User: The target is the ACT-like domain of mitochondrial threonine dehydratase from Saccharomyces cerevisiae.

Target sequence: VFMLVTLPDVPGAFKKMQKIIHPRSVTEFSYRYNEHRHESSSEVPKAYIYTSFSVVDREKEIKQVMQQLNALGFEAVDISD

Starting antibody Fv, numbered sequentially along each chain: VH: EVQLVQSGAEVKKPGSSVKVSCKASGGSSKRDLASWVRQAPGQGLEWMGVIILIVGAADYAQKFQGRVTITADESTSTAYMELSSLRSEDTAVYYCARIVILGRTFLYAYWGQGTLVTVSS VL: NFMLTQPHSVSESPGKTVTISCTRSSGSIGDDDVQWYQQRPGSAPTTVIYRDDERPSGVPDRFSGSIDSSSNSASLTISGLKTEDEADYYCQSIDMDRGIHVFGGGTKLTVL

All complexes here are modelled, so structures and binding outcomes alike are predictions rather than measurements.

As a first step, would heavy D59F/light G99W make the binder better?

Advisor: Probably not; predicted binding looks unchanged. Heavy D59 in CDR-H2 rests against target N34, while the larger phenylalanine also reaches R32, Y33 and Y48. In CDR-L3, light W99 packs against target R32, which glycine only grazes. The added contact brings no clear benefit, so the starting sequence remains the working design.

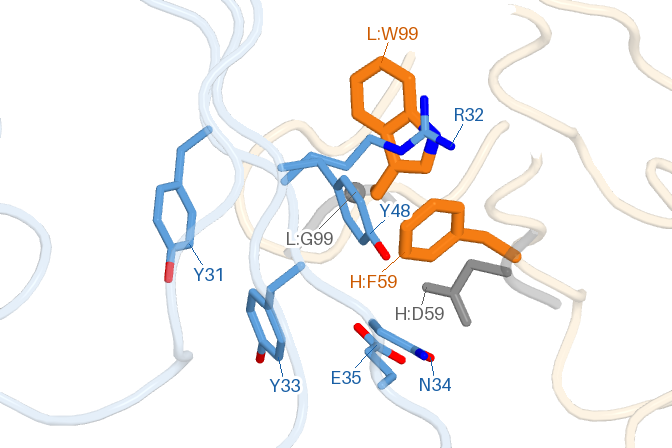
Heavy D59F/light G99W near target R32, Y33, N34 and Y48, with old side chains gray, new ones orange and target residues blue. Each close-up shows one of several predicted models, with close polar atoms joined by dashes; the description keeps to bonds found in a majority of the models.

User: Does heavy A57L/D59F tend to improve or spoil binding?

Advisor: It tends to spoil it in the model. Heavy L57 in CDR-H2 keeps alanine's contact with target Y48 and adds R37, while heavy F59 spreads from target N34 to R32 and Y48. Heavy I52, however, loses target Y48. The bulkier pair may disturb existing packing around that tyrosine.

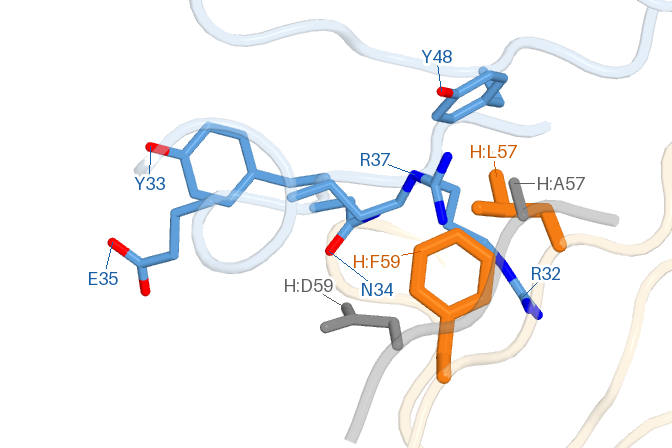
Heavy A57L/D59F with target R32, N34, R37 and Y48.

User: Briefly: heavy L33M/D59L and binding?

Advisor: No predicted effect. Heavy L33 in CDR-H1 only brushes target Y50, whereas methionine lies against Y31 and Y50. Heavy L59 trades target N34 for Y31 and Y33. The binder shifts, gaining contacts with target E35 but losing the hydrogen bond from heavy R31 to the target I79 backbone, so gains and losses may cancel.

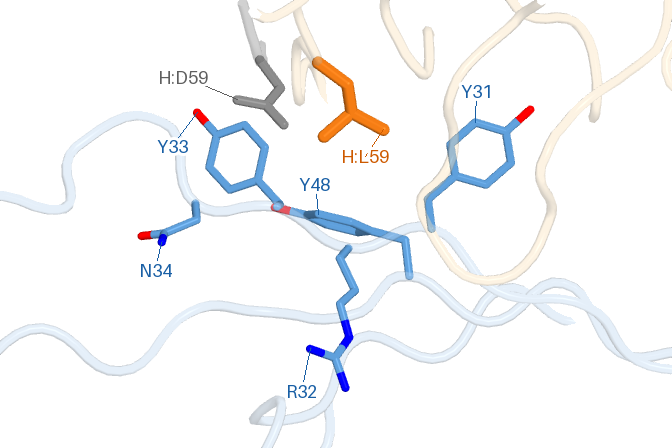
Heavy D59L with target Y31, Y33 and N34.

User: Is the heavy A57Y/light R98Y version a better binder than the working design?

Advisor: No, it is predicted to be poorer. Beforehand, heavy A57 sits against target Y48, and light R98 in CDR-L3 has no stable partner. With both tyrosines, the binder cannot be placed reliably, so contacts cannot show which edit is responsible.

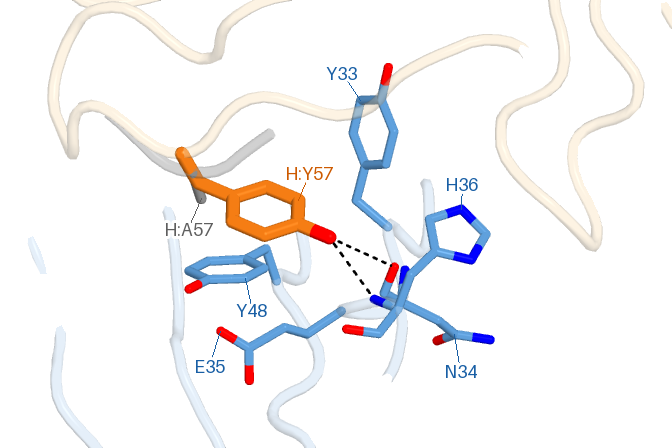
Heavy A57Y with target Y33, E35 and Y48.

User: Does heavy K30Q/R104I strengthen or weaken the complex?

Advisor: It is expected to do neither. Heavy Q30 in CDR-H1 gives up lysine's contact with target I79. In CDR-H3, heavy I104 meets target T27 and E28, where arginine lies against F29. The binder settles differently, with heavy R31 leaving target I79 for Y50 and D81, and neither edit is kept.

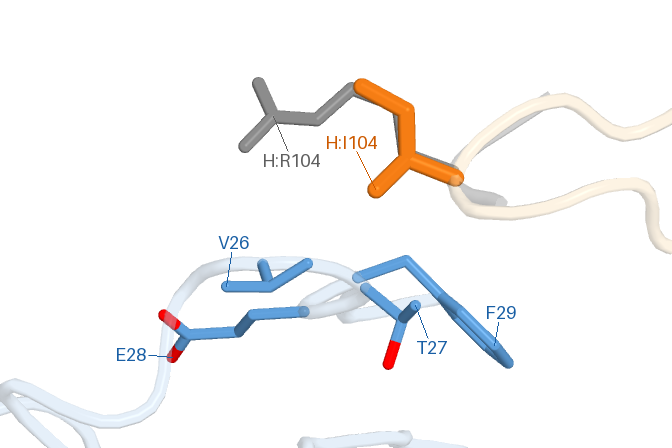
Heavy R104I near target T27, E28 and F29, with the old binder overlaid on the new pose.

User: Would light R98Q make the binder better?

Advisor: Probably not; modelled binding looks about the same. The arginine has no lasting contact, and glutamine only skims target R32, N34 and H36. Heavy A58 and D59 gain hydrogen bonds to target R37 and H36, respectively, without a net advantage. The working design stays as it is.

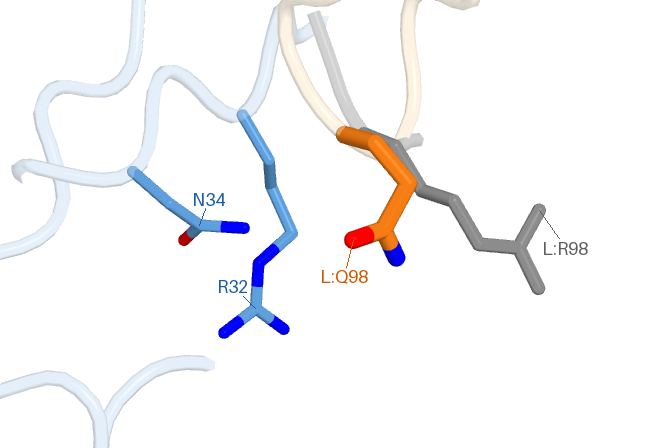
Light R98Q with target R32 and N34.

User: Is heavy K30I/R104W likely to improve or spoil binding?

Advisor: It is predicted to spoil it badly. Heavy K30 and R104 lie against target I79 and F29, respectively, and their replacements leave no dependable bound arrangement. Both edits exchange a flexible, charged side chain for a stiffer hydrophobic one, which may fit poorly, but their effects cannot be separated.

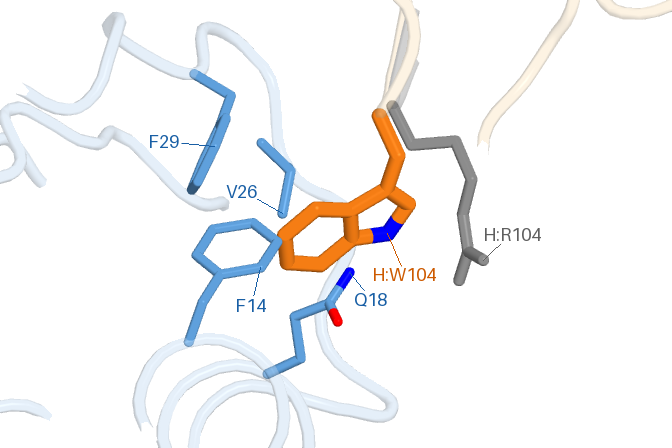
Heavy R104W near target F14, Q18, V26 and F29, with the old binder overlaid on the new pose.

User: Briefly: light M96K and binding?

Advisor: A predicted improvement. Light M96 in CDR-L3 makes only glancing contact with target Y31 and R32. Lysine packs against Y31 and forms a backbone-to-backbone hydrogen bond with R32, although heavy K30 loses target I79. The new bond does not use lysine's charged tip, so the benefit may come partly from seating the loop better along the target strand. Light M96K joins the working design.

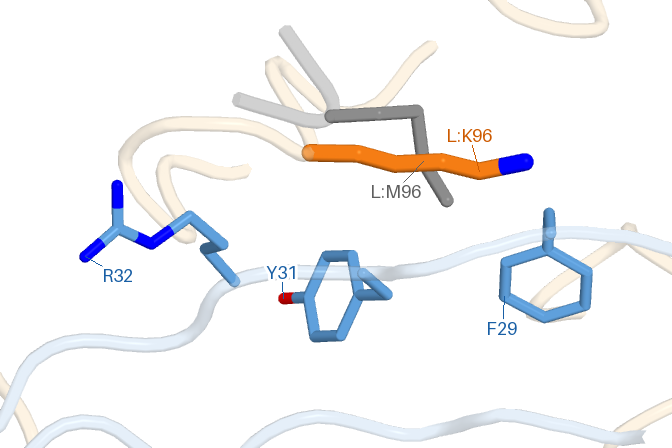
Light M96K with target F29, Y31 and R32.

User: Is the heavy G103E/R104S version better than this new working design?

Advisor: Yes, it is the better binder in the predictions. Heavy G103 grazes target F2 and F29, while glutamate there finds no consistent partner. Heavy S104 keeps arginine's contact with target F29 and adds packing and a hydrogen bond with E28. Heavy Q65 also gains target H36. A small hydroxyl side chain may suit the target's E28 loop, though neither edit is tested alone. Both carry forward.

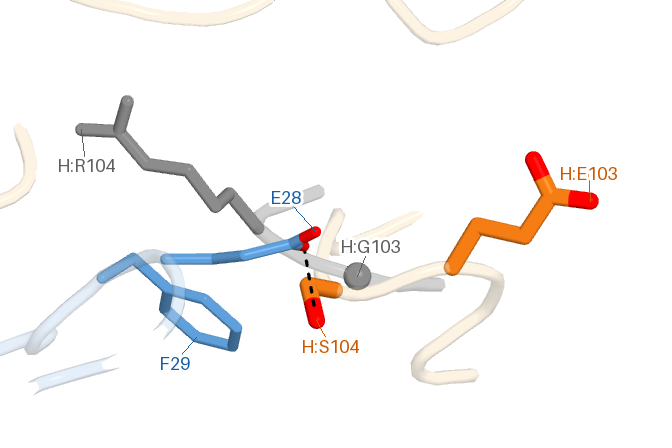
Heavy G103E/R104S with target E28 and F29.

User: Does heavy I54V strengthen or weaken the complex?

Advisor: Neither, according to the model. Heavy I54 in CDR-H2 lightly touches target L4, V77 and I79, and the shorter valine no longer reaches I79. The binder shifts, bringing heavy K30 to target D78 and I79 while heavy V50 and I52 leave target Y33. The extra methyl group seems to matter little, and isoleucine stays.

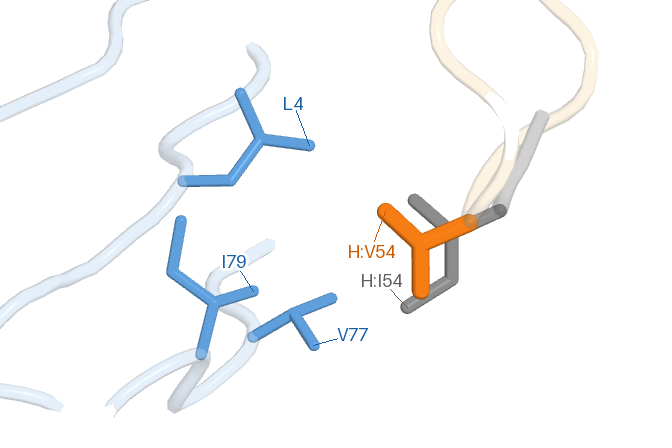
Heavy I54V with target L4, V77 and I79.

User: Would heavy K30Y/A58N make the binder better?

Advisor: Probably not; predicted binding looks far worse. In the working design, heavy K30 has no steady partner and heavy A58 in CDR-H2 just brushes target N34, E35 and H36. The edited binder has no trustworthy placement, and those faint original contacts do not explain so large a loss.

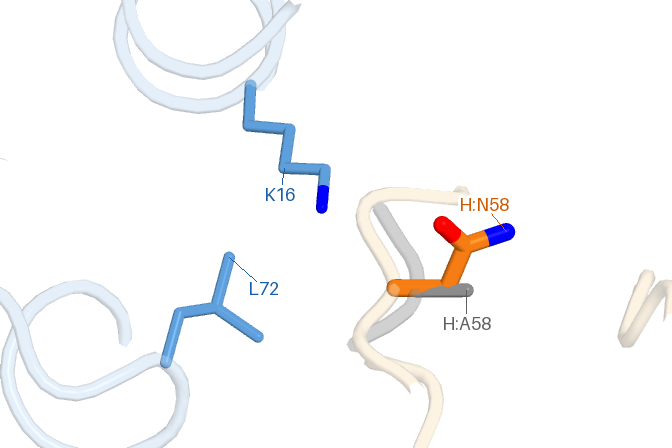
Heavy A58N near target K16 and L72, with the old binder overlaid on the new pose.

User: Does heavy I101V/L107V tend to improve or spoil binding?

Advisor: It tends to improve it in the model. Both edits shorten CDR-H3 side chains. Heavy I101 contacts target F2, F29 and Y50, whereas valine keeps only F29; heavy position 107 has no stable target contact either way. Elsewhere, hydrogen bonds form from heavy S29 to target D81 and from the heavy F106 backbone to target Y31, while heavy D59 loses one to target N34. Less bulk may let the loop settle better. Both edits enter the working design.

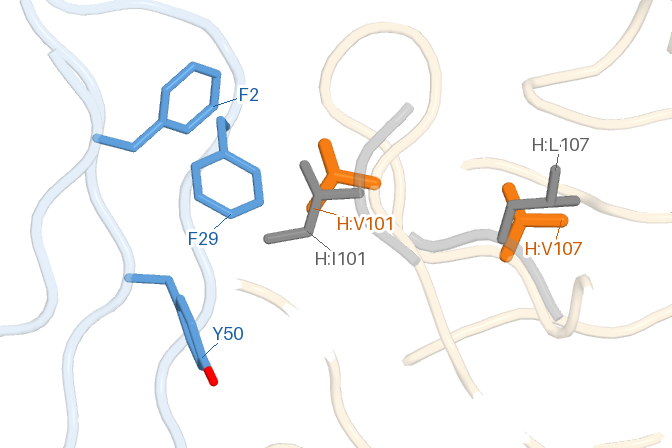
Heavy I101V/L107V with target F2, F29 and Y50.

User: Briefly: heavy L33E/light D97N and binding?

Advisor: A large predicted loss. Heavy L33 now packs against target Y33 and Y50, and glutamate replaces that packing with a hydrogen bond to Y50. Light position 97 stays peripheral, grazing target N34 as well as R32. Heavy I52 loses target Y50, and heavy S29 and R31 lose their polar links to target D81. Putting a charge among aromatic rings is a plausible cause, though this step does not isolate it.

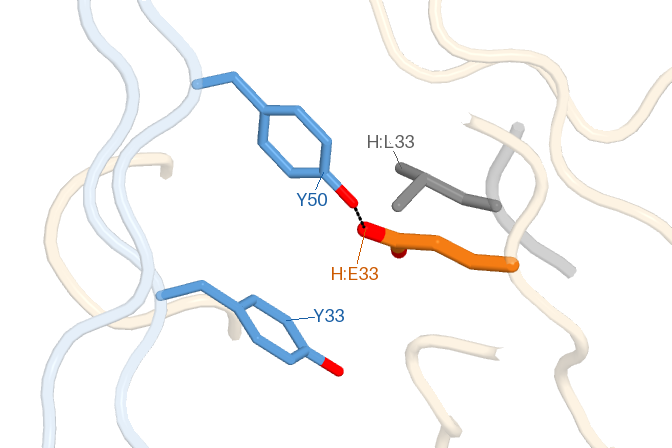
Heavy L33E with target Y33 and Y50.

User: Is the heavy I54V/S104E version a better binder than the working design?

Advisor: No, it is expected to be much poorer. Heavy V54 settles against target I79, which isoleucine only brushes. Heavy E104 keeps serine's contact with target F29 but also presses against E28, and the salt bridge between light R51 and target E28 disappears. Since heavy I54V alone is neutral in an earlier design, suspicion falls on placing one glutamate beside another.

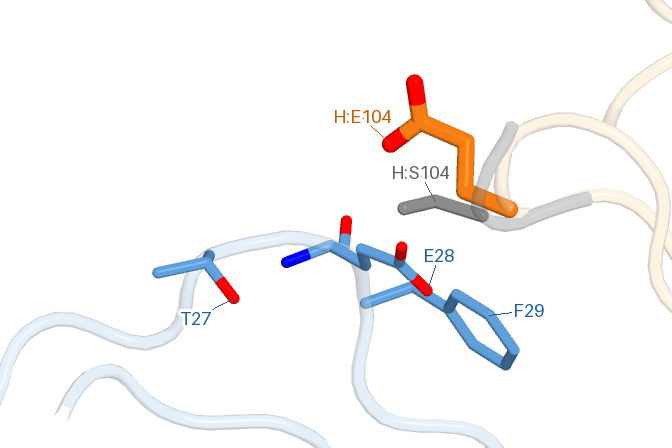
Heavy S104E with target T27, E28 and F29.

User: Does heavy R31A/light D97Y strengthen or weaken the complex?

Advisor: It weakens the modelled complex greatly. Heavy R31 packs against target F2 and I79, hydrogen-bonds to the I79 backbone and forms a salt bridge with D81. Light D97 merely grazes target R32. Alanine lacks arginine's reach and charge, making it the likelier cause, but the edits come together and the resulting placement is uncertain.

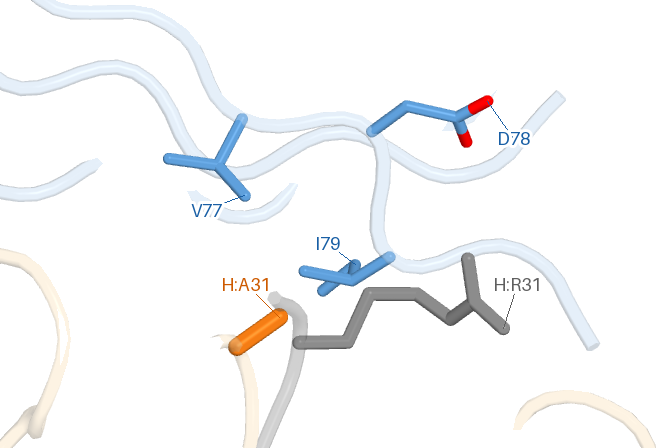
Heavy R31A near target V77, D78 and I79, with the old binder overlaid on the new pose.

User: Would heavy A58I make the binder better?

Advisor: Probably not; the prediction looks unchanged. Heavy A58 now shares a backbone-to-backbone hydrogen bond with target H36, and isoleucine preserves it. A contact made through the main chain plausibly gains little from a larger side chain, and alanine stays.

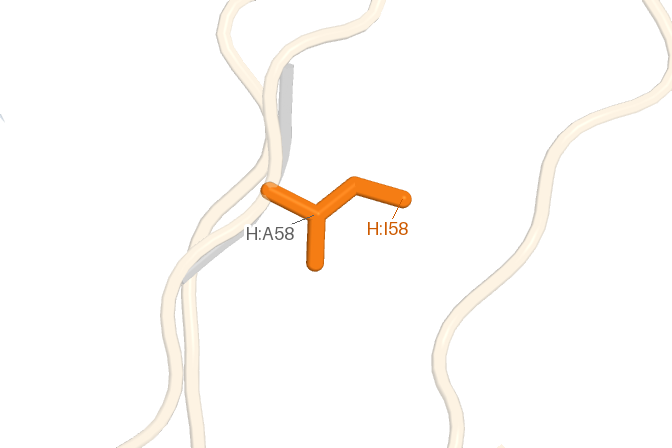
Heavy A58I, with no target residue close enough to be drawn.

User: Is heavy K30F likely to improve or spoil binding?

Advisor: It is predicted to spoil it. Both side chains lie against target I79, and heavy S104 gains contact with target E28, so the contacts do not explain the decline. Lysine's flexibility or polarity may suit this loop, which includes target D78 and D81, better than an aromatic ring does.

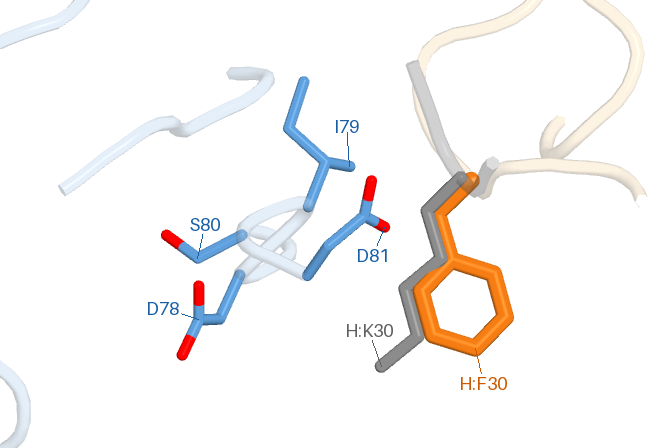
Heavy K30F with target D78, I79 and D81.

User: Briefly: heavy V101I and binding?

Advisor: No clear effect is predicted. Restoring isoleucine adds target F2 to the F29 contact, while heavy R31 loses its packing against target F2 and its polar links to I79 and D81. Valine stays, but this reversal suggests that the earlier gain from heavy I101V/L107V owes more to L107V, presumably acting indirectly.

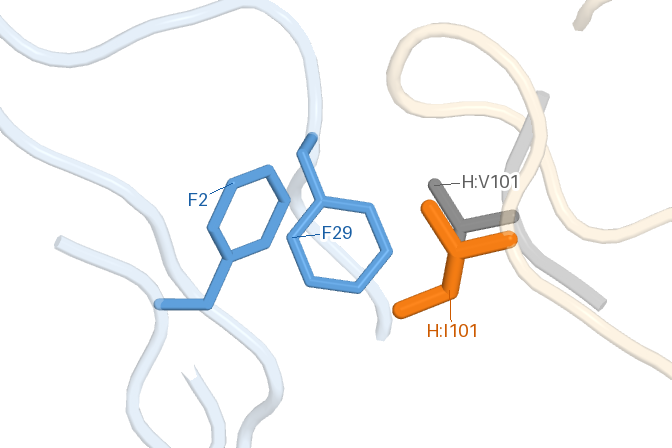
Heavy V101I with target F2 and F29.

User: Is the light R51N/K96E version a better binder than the working design?

Advisor: No, its computed binding is far poorer. Light R51 in CDR-L2 forms a salt bridge with target E28, and asparagine loses contact. Light E96 keeps the backbone bond to target R32 but exchanges lysine's Y31 packing and E28 backbone hydrogen bond for contact with S30. Heavy L33, V50 and I52 also leave target Y33. Removing positive charges and adding a negative one near target E28 probably hurts, though each edit's share is unknown.

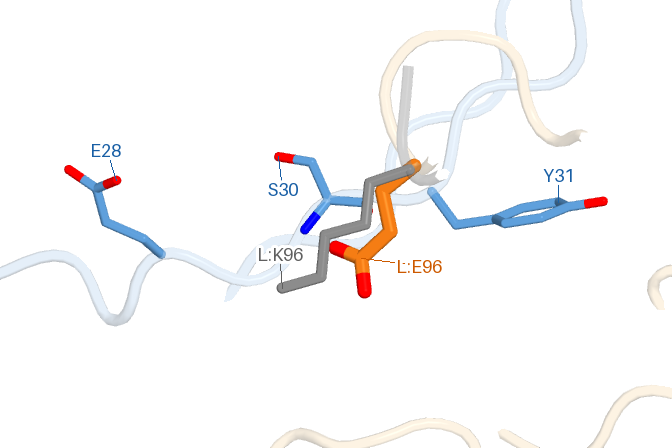
Light K96E with target E28, S30 and Y31.

User: Which design comes out best overall?

Advisor: The one carrying light M96K and heavy I101V/G103E/R104S/L107V. It is predicted to bind far better than the start, with a confidently modelled interface.

Its sequence is: VH: EVQLVQSGAEVKKPGSSVKVSCKASGGSSKRDLASWVRQAPGQGLEWMGVIILIVGAADYAQKFQGRVTITADESTSTAYMELSSLRSEDTAVYYCARIVVLESTFVYAYWGQGTLVTVSS VL: NFMLTQPHSVSESPGKTVTISCTRSSGSIGDDDVQWYQQRPGSAPTTVIYRDDERPSGVPDRFSGSIDSSSNSASLTISGLKTEDEADYYCQSIDKDRGIHVFGGGTKLTVL

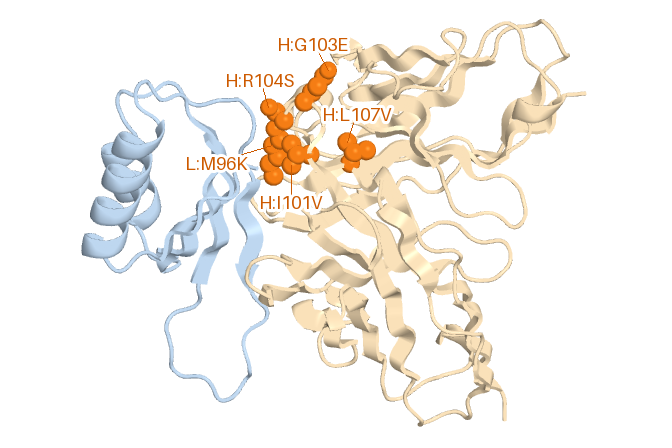
The whole final complex, with the target pale blue, the binder pale orange and side chains that differ from the start as orange spheres.

User: What does this target want from a binder?

Advisor: The predictions favor hydrophobic packing across the target's aromatic face: heavy L33, V50, I52 and V55 cover the patch formed by target Y33, Y48 and Y50, and heavy F106 meets target F29, Y31 and Y50. Around it, they favor long, positive side chains, with heavy R31 at target I79 and D81, and light R51 and K96 at target E28. Backbone hydrogen bonds join light K96 and G99 to target R32, and heavy A58 to target H36. In CDR-H3, they lean toward a small polar residue at heavy 104 and valine at 107, while 101 accepts valine or isoleucine.

They disfavor phenylalanine at heavy 30. Less certainly, because the evidence comes from paired edits, they disfavor bulk at heavy 57, glutamate at heavy 33, heavy 104 or light 96, and removal of the salt-bridging arginines. Larger side chains that simply touch more of the target bring no predicted gain on that basis alone.